# Reading a Nanobody Interface on an Acidic Helix

## The chemical problem

How does a binder hold a surface that is acidic in one place and greasy in the next? The target here is a DUF2188 domain-containing protein from Actinomycetes. Its site centers on a helix that presents S46, D47, E49, T50, G53 and F56. Beside the helix lie strand residues Y77 and M79, and around it are loops that include D6, L81, H82 and E83. Acidic groups call for polar or positive partners, while F56 and M79 call for nonpolar cover.

The binder is a nanobody, a single antibody domain that grips mainly through three loops, CDR1 to CDR3. Residues are numbered sequentially along each chain.

Target sequence: MPGRPDPAGTSEGPAGGAAADAPWTWRYETADGHVTGHSETFDSQSDAETWLGTEFEDLLEHGVDKVTLLEGERVAYGMSLHES

Starting binder sequence: QVQLQESGGGLVQPGGSLRLSCAASGRTDNVIQDSWFRQAPGKEREFVAVAFPSIGRIFYADSVQGRFTVSRDDAKNTVYLQMNSLKPEDTAVYYCAIALLDSYGDAPHYWGQGTQVTVSS

The two are predicted to dock like this:
């Protein structure tokens, strides 16, 4: 979530913030920063993250080095799929 | 309900180390991921690390790769962030979070209140 988390200690509730209506996707990138594709869309951040946990090995096999989590066009975060 | 409590923050010199703890009360075997984020004043929250317990993988932000290590003590229901070779740019409030699968099939994130880390001489 951008900014600090809510005091309630949970992610955005069912209504979410302004970005709750936007689909979540992973953007696929090479180590050089070239975009090579996107995942299917997900209804929530947790769904996207769970999907990545099952799919990252296939992404690596297909030449994806890094992924960036997007909510619509907003960048949530990115990470390398490589160990260490 | 799950409650998270971070600890271990403080003031440290550049090049120093700190170990943050994230103790979960009521943490269950339905945790699908553990994560750390940080937020410096005036900046957006930045990803630090995410662990996927079911597959034994931990992913790190490029800015902390090789310096920070996530570990877990299941007996204490606690996740740690070991931070080595600290730099002034690591100064931030650090938050832990978990995604916990609920009975509706959703996995909402639960967040701690944060712990301040300040790297300064």
């Amino acid at each position: 979530m951008p900014g600090r988390p809510d005091p309630a200690g949970t992610s955005e509730g069912p209504a979410g913030g302004a970005a709750a209506d936007a689909p979540w996707t992973w953007r696929y990138e090479t180590a050089d920063g070239h975009v090579t594709g996107h995942s299917e869309t997900f209804d929530s951040q947790s769904d996207a993250e769970t999907w990545l946990g099952t799919e990252f090995e296939d992404l690596l096999e297909h030449g994806v080095d890094k992924v960036t989590l997007l909510e619509g066009e907003r960048v949530a975060y990115g990470m390398s799929l490589h160990e260490s | 309900q799950v409650q998270l409590q971070e600890s271990g923050g403080g003031l440290v010199q550049p090049g120093g180390s700190l170990r943050l703890s994230c103790a979960a009360s009521g943490r269950t075997d339905n945790v699908i991921q553990d994560s750390w984020f940080r937020q410096a004043p005036g900046k957006e929250r930045e990803f630090v690390a995410v662990a996927f317990p079911s597959i034994g993988r931990i992913f790190y932000a490029d800015s902390v790769q090789g310096r920070f290590t996530v570990s877990r003590d299941d007996a204490k229901n606690t996740v740690y962030l070991q931070m080595n070779s600290l730099k002034p740019e690591d100064t931030a409030v650090y938050y832990c979070a978990i995604a916990l699968l609920d009975s509706y099939g959703d996995a909402p994130h639960y967040w701690g209140q944060g712990t301040q880390v300040t790297v300064s001489s």

In the starting design, binder residue Q33 hydrogen-bonds to target E49, F52 and I55 cover the helix near G53, and R57 and F59 reach F56 and the loop beyond it. In CDR3, H109 meets S46 and E49. Structures and outcomes alike are computed, not measured: each effect comes from comparing how a structure prediction model rates the interfaces. The starting design is the first baseline, and any mutant predicted to beat it takes its place.

## The helix from E49 to F56

Is binding gained or reduced with Q33Y+F52Y+A99L? Gained, by prediction, and this mutant becomes the baseline. In CDR1, Y33 keeps the hydrogen bond and the contact with E49 that Q33 had. In CDR2, Y52 still touches G53 and adds a hydrogen bond to the backbone of E49. In CDR3, L99 rests against S46, which A99 hardly reached. The added polar and nonpolar contacts probably help together, but the binder also shifts, and no single substitution can claim the gain.

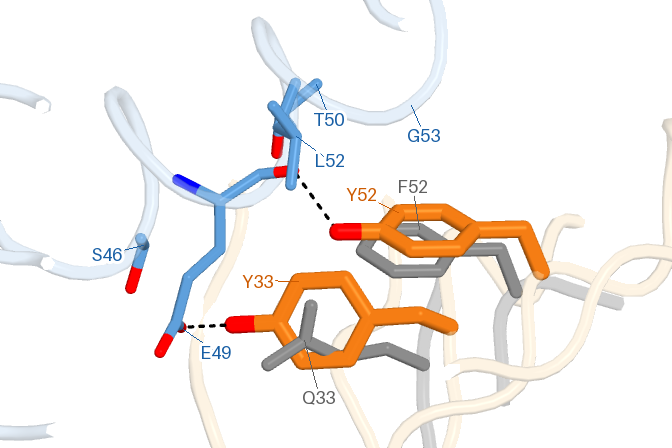
Q33Y and F52Y near target residues S46, E49, T50, L52 and G53, with old side chains gray, new ones orange and the target's residues blue. Here and below, any dashes link polar atoms that lie close in one sampled model; the text counts only contacts that most of the models share.

Does I55P improve complementarity at the interface with the target? Yes, predicted binding improves by a large margin, and P55 enters the baseline. The contacts don't explain why: I55 touches both G53 and F56, whereas P55 touches only F56. A shorter contact list can evidently accompany a much better prediction.

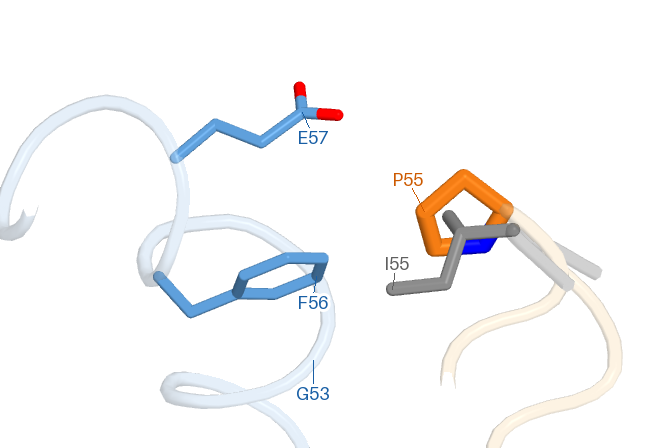
I55P near target residues G53, F56 and E57, with the old binder laid onto the new pose.

## CDR3 and its neighbors

True or false: the P108Y mutant would outperform the baseline in binding the target. False, it is predicted to underperform, so P108 stays. P108 makes no lasting contact with the target, and Y108 only brushes D6, P7 and A8. Meanwhile the binder shifts, F37 leaves Y77, A107 loses its backbone hydrogen bond to S46, and H109 no longer rests against S46. Perhaps the bulky tyrosine disturbs its neighbors and gains little in return.

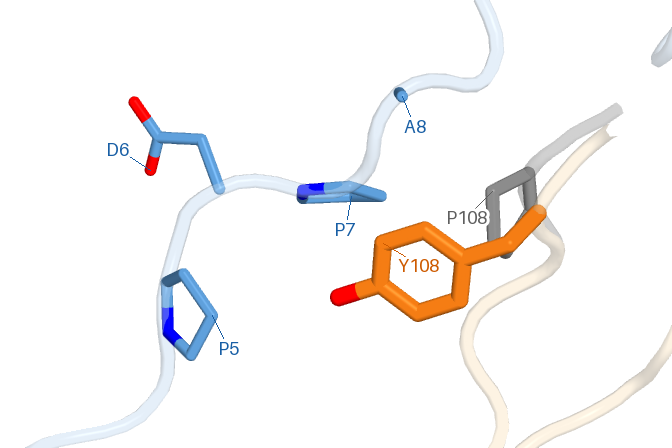
P108Y near target residues P5, D6, P7 and A8, with the old binder laid onto the new pose.

Evaluate R57K+L99E+A107Q: better binder, worse binder, or equivalent? Worse binder, by prediction; the baseline stands. R57 touches F56 and E83, and its side chain hydrogen-bonds to the backbone of L81 and H82. K57 keeps F56 and forms a salt bridge with E83, but loses those hydrogen bonds. E99 swaps nonpolar contact with S46 for a hydrogen bond, Q107 bonds to T50 instead of S46, and H109 loses its contacts with S46 and E49. One plausible cost is the negative charge of E99 beside an acidic helix, though the three changes can't be separated.

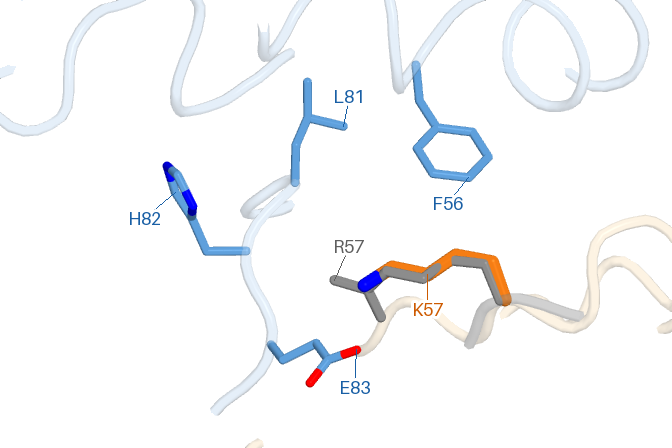
R57K near target residues F56, L81, H82 and E83.

## Across all three loops

Would it be possible for you to tell me how binding shifts, if at all, with Y33R+P55K+R57W+H109Y? It shifts sharply downward in the prediction, and the baseline is kept. R33 gains a salt bridge with E49 and a hydrogen bond to Y77, and Y109 touches Q45, S46 and E49. Yet K55 trades contact with F56 for a loose approach to G53. W57 lies against F56, E57 and E83 without arginine's hydrogen bonds to L81 and H82. The binder shifts too, and Y52 loses its contact with the side of E49. The likely lesson is that tryptophan's size doesn't replace arginine's polar reach, but four changes are mixed here.

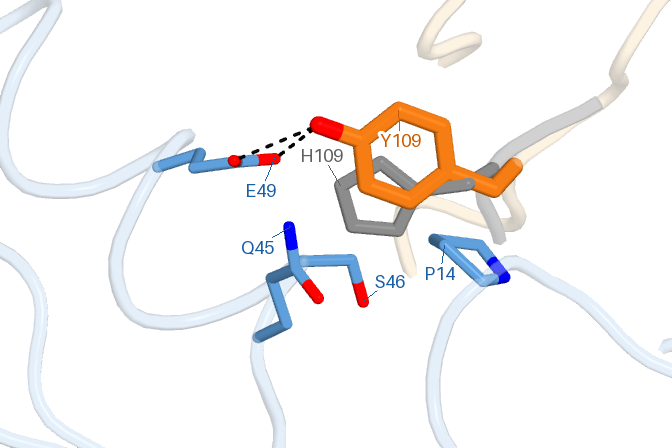
H109Y near target residues P14, Q45, S46 and E49, with the old binder laid onto the new pose.

Which direction does binding move with Y33W+L99F+A107F+P108F? Far downward, by prediction, leaving the baseline in place. W33 touches S46 and E49 and hydrogen-bonds to T50, but no longer to E49. F99 still covers S46, F107 gives up a backbone hydrogen bond to S46 for a loose position near P7, and F108 reaches R4, D6 and P7. The binder shifts, and H109 loses its hydrogen bond to E49. So many large aromatic side chains may crowd the interface, although the contacts can't show which one matters most.

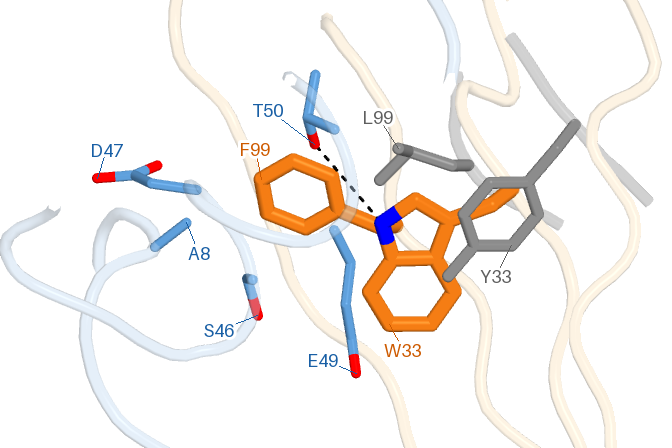
Y33W and L99F near target residues A8, S46, D47, E49 and T50.

## Positions 52 and 107

Is binding gained or reduced with Y52R? Reduced, and by a large predicted margin; Y52 stays. In the baseline, Y52 lies against E49 and G53 and hydrogen-bonds to the backbone of E49. The model can't place R52 reliably, so its new contacts can't be read. Arginine offers a charge that could suit E49, but it lacks the flat aromatic ring, and that is a likely part of the loss.

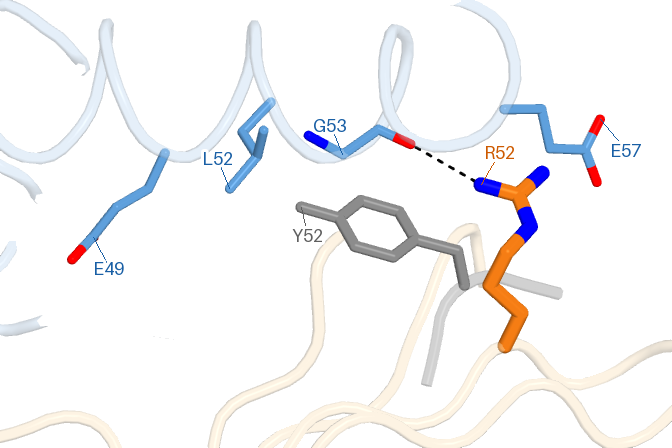
Y52R near target residues E49, L52, G53 and E57.

Does A107R improve complementarity at the interface with the target? No, predicted binding is essentially unchanged, and A107 remains in the baseline. R107 keeps the backbone hydrogen bond to S46 and adds a salt bridge with D47, along with a hydrogen bond and close contact with T50. These additions look attractive, yet they bring no predicted gain. The cost of pulling charged groups out of water may offset them.

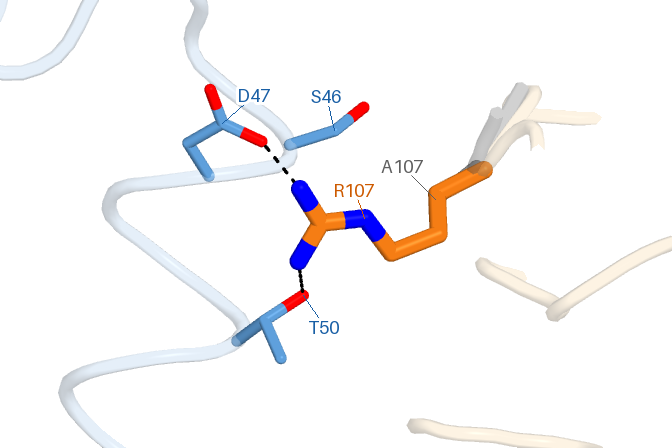
A107R near target residues S46, D47 and T50.

## From CDR1 to the far loop

True or false: the I32S+S54R+R57P+L99F mutant would outperform the baseline in binding the target. False, it is predicted to fall far short, and the baseline holds. Before the change, I32 touches T50, S54 sits loosely near G53, R57 holds F56, E83 and the backbone of L81 and H82, and L99 covers S46. Afterward, none of the four new residues has a reliable modelled position. Proline cannot supply arginine's charge or its long polar side chain, which may contribute, but the blame can't be divided.

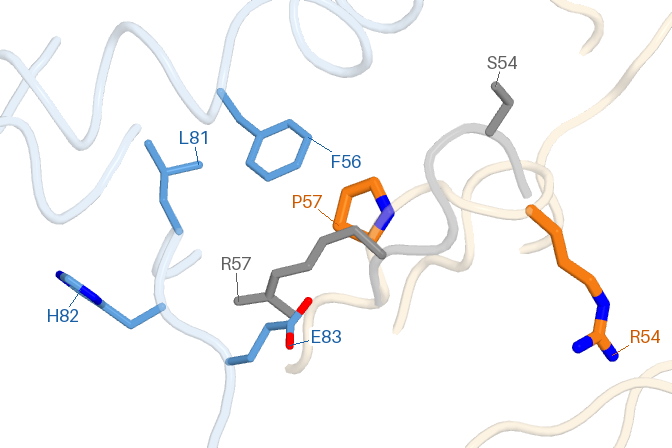
S54R and R57P near target residues F56, L81, H82 and E83.

## E49 from two sides

Evaluate Y33L: better binder, worse binder, or equivalent? Equivalent, as far as the prediction can tell, so Y33 is retained. L33 keeps contact with E49 but cannot make tyrosine's hydrogen bond to it. That bond apparently adds little net benefit here, and nonpolar bulk seems to serve about as well.

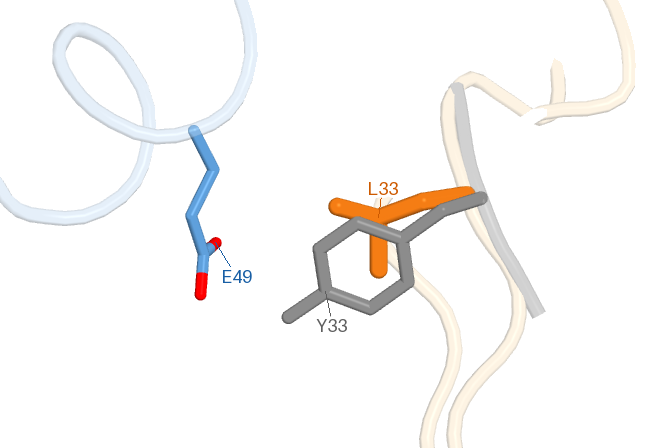
Y33L near target residue E49.

Would it be possible for you to tell me how binding shifts, if at all, with the H109E mutant? It doesn't noticeably shift in the prediction, and H109 stays. H109 hydrogen-bonds to S46 and E49. E109 instead forms a salt bridge with R4, while its negative charge sits close to that of E49. The binder moves, W111 gains contact with R4, and A107 loses its backbone hydrogen bond to S46. Attraction to R4 may roughly cancel the repulsion from E49.

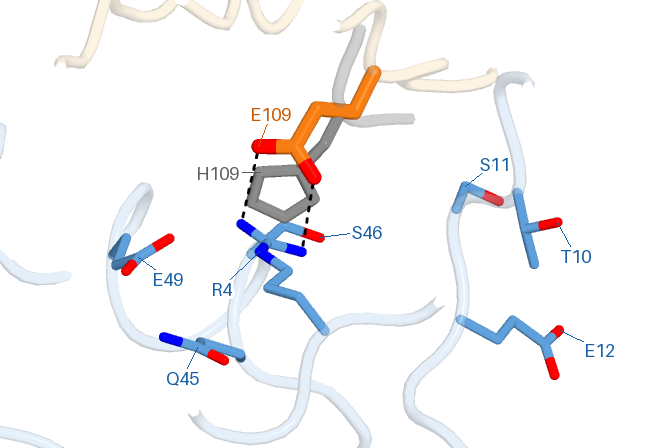
H109E near target residues R4, T10, S11, E12, Q45, S46 and E49.

## CDR2 over the helix

Which direction does binding move with Y52N? Steeply downward, by prediction; the baseline keeps Y52. Asparagine is polar like tyrosine's tip, but it is much smaller and has no ring to lay against E49 and G53. The model gives N52 no dependable position, so its contacts remain unknown. Losing aromatic bulk is a reasonable inference for the drop.

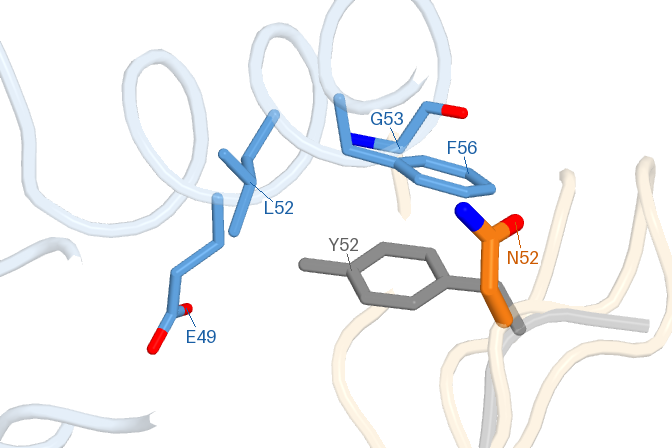
Y52N near target residues E49, L52, G53 and F56, with the mutant laid onto the earlier design's pose.

Is binding gained or reduced with Y33P+P55S+R57P? Reduced, with a large predicted loss, and the baseline survives. P33 and S55 keep no lasting contact with the target. P57 touches G53 and F56 but loses E83 and the hydrogen bonds to L81 and H82. As the binder shifts, F59 gains L52 and Q65 gains a hydrogen bond to the backbone of H82, while I32, V50 and L99 lose T50, M79 and S46. Replacing a long charged side chain with proline probably hurts, though the three substitutions act together.

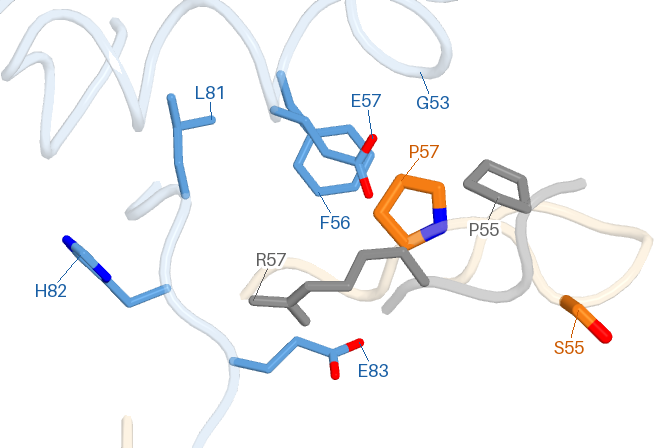
P55S and R57P near target residues G53, F56, E57, L81, H82 and E83.

## Charge along D6, D47 and E49

Does P55Q+D106R+A107R+H109R improve complementarity at the interface with the target? Yes, predicted binding improves, and all four substitutions enter the baseline. Q55 touches G53 and F56 and hydrogen-bonds to the backbone of G53. R107 exchanges a backbone hydrogen bond to S46 for a salt bridge with D47, and R109 exchanges its contacts with S46 for salt bridges with D6 and E49. R106, like D106, has no lasting contact. The binder shifts and F37 leaves Y77. Added positive charge plausibly suits this acidic surface, but A107R alone brought no gain, so the credit belongs to the group.

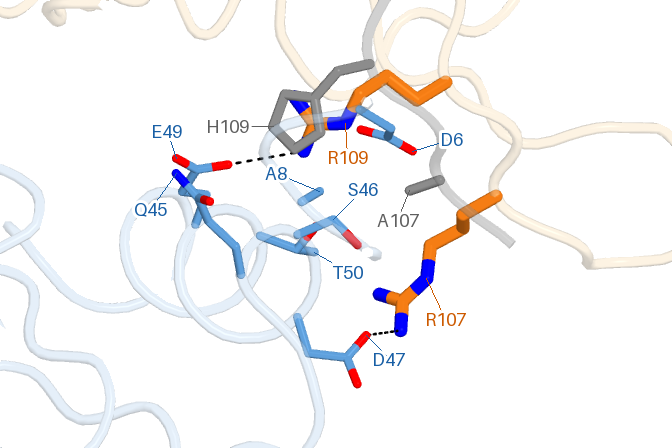
A107R and H109R near target residues D6, A8, Q45, S46, D47, E49 and T50.

True or false: the Y33L+Q55I+R107H+R109Y mutant would outperform the baseline in binding the target. False, it is predicted to underperform, and the four-substitution baseline remains. L33 keeps only contact with E49, and I55 covers G53 and F56 without glutamine's hydrogen bond. H107 hydrogen-bonds to D47 and touches T50, while Y109 touches S46 and E49 and hydrogen-bonds to E49. F37 regains Y77, but Q65 loses its hydrogen bond to S84. Less polar pairing across the group may explain the decline, without singling out one residue.

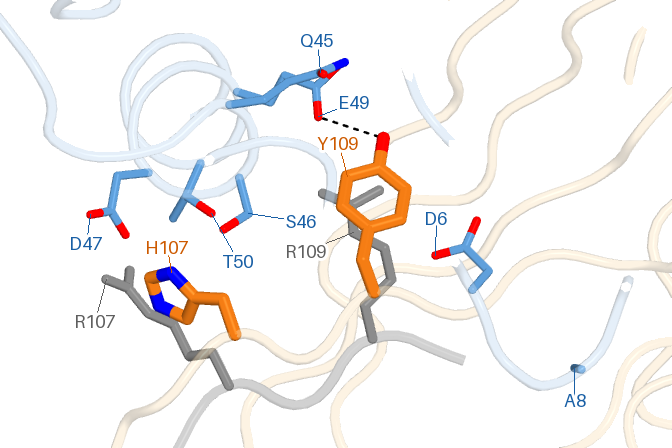
R107H and R109Y near target residues D6, A8, Q45, S46, D47, E49 and T50.

Evaluate R109D: better binder, worse binder, or equivalent? Equivalent, by prediction, and R109 is kept. D109 loses both salt bridges, to D6 and E49, and makes no lasting contact; Q65 also loses its hydrogen bond to S84. The salt bridges of R109 therefore seem to add little net benefit, perhaps because exposed charges already interact well with water.

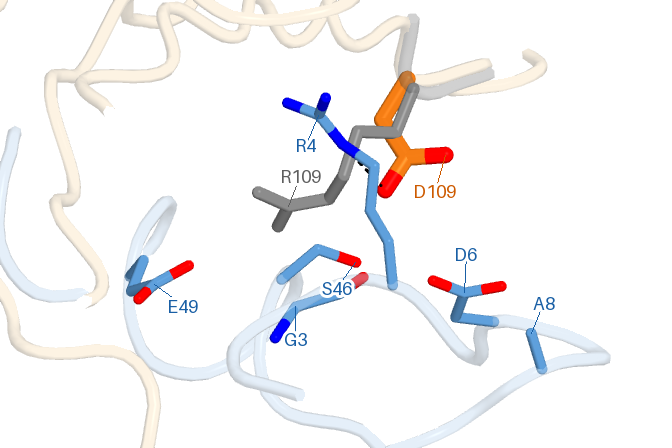
R109D near target residues G3, R4, D6, A8, S46 and E49.

## Where CDR1 meets CDR3

Would it be possible for you to tell me how binding shifts, if at all, with I32R+Y33F+L99A+R107G? It shifts far downward in the prediction, so the baseline is unchanged. R32 still touches T50, and F33 touches E49 and T50 but loses the hydrogen bond to E49. A99 has no lasting contact with S46, and G107 replaces the D47 salt bridge with a backbone hydrogen bond to S46. The binder shifts: R106 takes up a salt bridge with D47 and F37 meets Y77, but D62 loses its salt bridge with K66. Alanine's small size may leave S46 poorly covered, as one part of a mixed result.

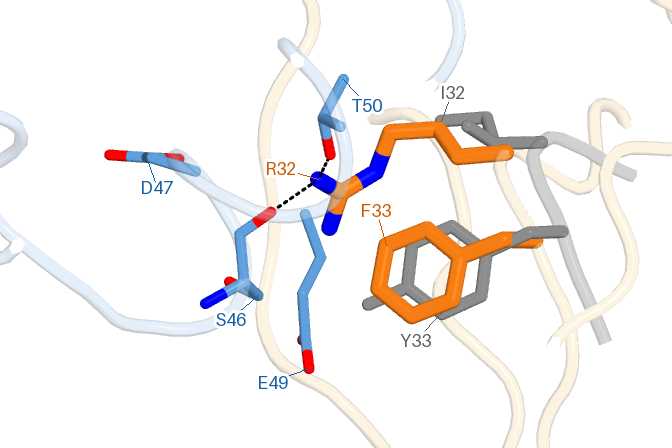
I32R and Y33F near target residues S46, D47, E49 and T50.

Which direction does binding move with I32F+L99F+R107Y? Well downward, by prediction, and the baseline stays. F32 and F99 still touch T50 and S46, but Y107 makes no lasting contact and the salt bridge with D47 is gone. F37 gains Y77, while Y52 loses contact with the side of E49 and Q55 loses its hydrogen bond to the backbone of G53. The larger aromatic rings may crowd their neighbors, though the contacts don't prove it.

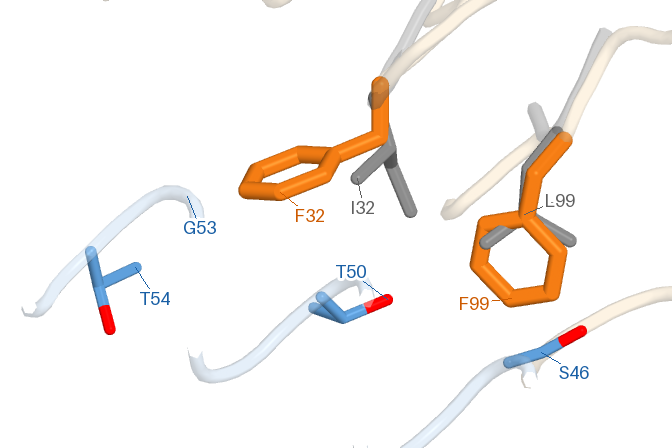
I32F and L99F near target residues S46, T50, G53 and T54.

## The strand edge at M79

Is binding gained or reduced with Y33L+F59I+L99V? Reduced, by prediction, and the baseline is retained. L33 and V99 still touch E49 and S46. F59 covers F56, M79 and L81, whereas I59 reaches only M79. The binder shifts, and R57 trades its hydrogen bonds to L81 and H82 for a salt bridge with E57. F37 gains Y77 and Y52 gains F56, but Q55 loses F56. Isoleucine's smaller, nonaromatic side chain probably covers this patch less well, although the three changes aren't separated.

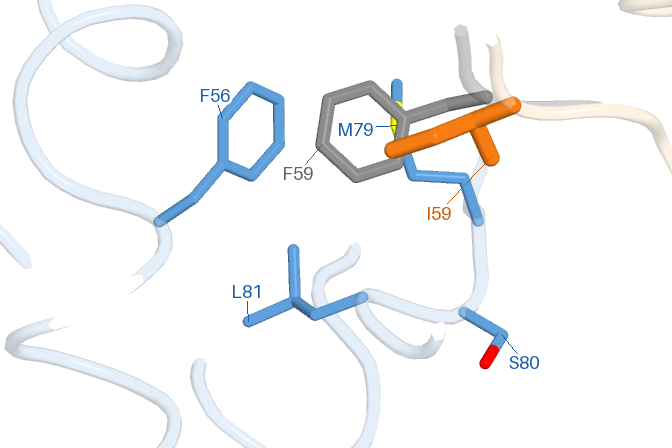
F59I near target residues F56, M79, S80 and L81.

## What this target wants from a binder

The overall best is the baseline that carries P55Q+D106R+A107R+H109R. It is predicted to bind far better than the starting design.

Final binder sequence: QVQLQESGGGLVQPGGSLRLSCAASGRTDNVIYDSWFRQAPGKEREFVAVAYPSQGRIFYADSVQGRFTVSRDDAKNTVYLQMNSLKPEDTAVYYCAILLLDSYGRRPRYWGQGTQVTVSS

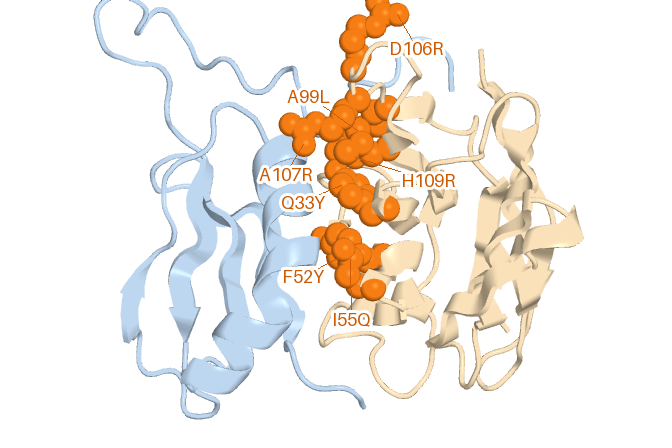
The whole final complex, with the target pale blue, the binder pale orange and the side chains that differ from the start shown as orange spheres.

The predictions favor a firm CDR2 grip on the helix and the strand edge. Position 52 gives the clearest lesson: keep an aromatic residue, here tyrosine, over E49 and G53, since arginine and asparagine each cost a great deal alone. Position 57 favors arginine, which joins F56, E83 and the backbone of L81 and H82. Lysine, tryptophan and proline there all appear in losing mutants, though never alone. Position 59 probably wants phenylalanine's breadth over F56, M79 and L81.

Position 55 accepts proline or glutamine. Proline beats isoleucine on its own, while glutamine's merit is known only within a group. At position 33, what seems to matter is contact with E49, and tyrosine and leucine look interchangeable. Leucine at 99 and isoleucine at 32 are sensible choices against S46 and T50, because every replacement tried at either belongs to a losing group.

Positive charge in CDR3 suits D6, D47 and E49 in principle, but its value is uncertain: arginine at 107 is neutral alone, and position 109 tolerates even a reversal of charge. What the predictions advise against is bulky aromatic residues at 108, small or acidic ones at 99, and trust in any new contact simply because it appears.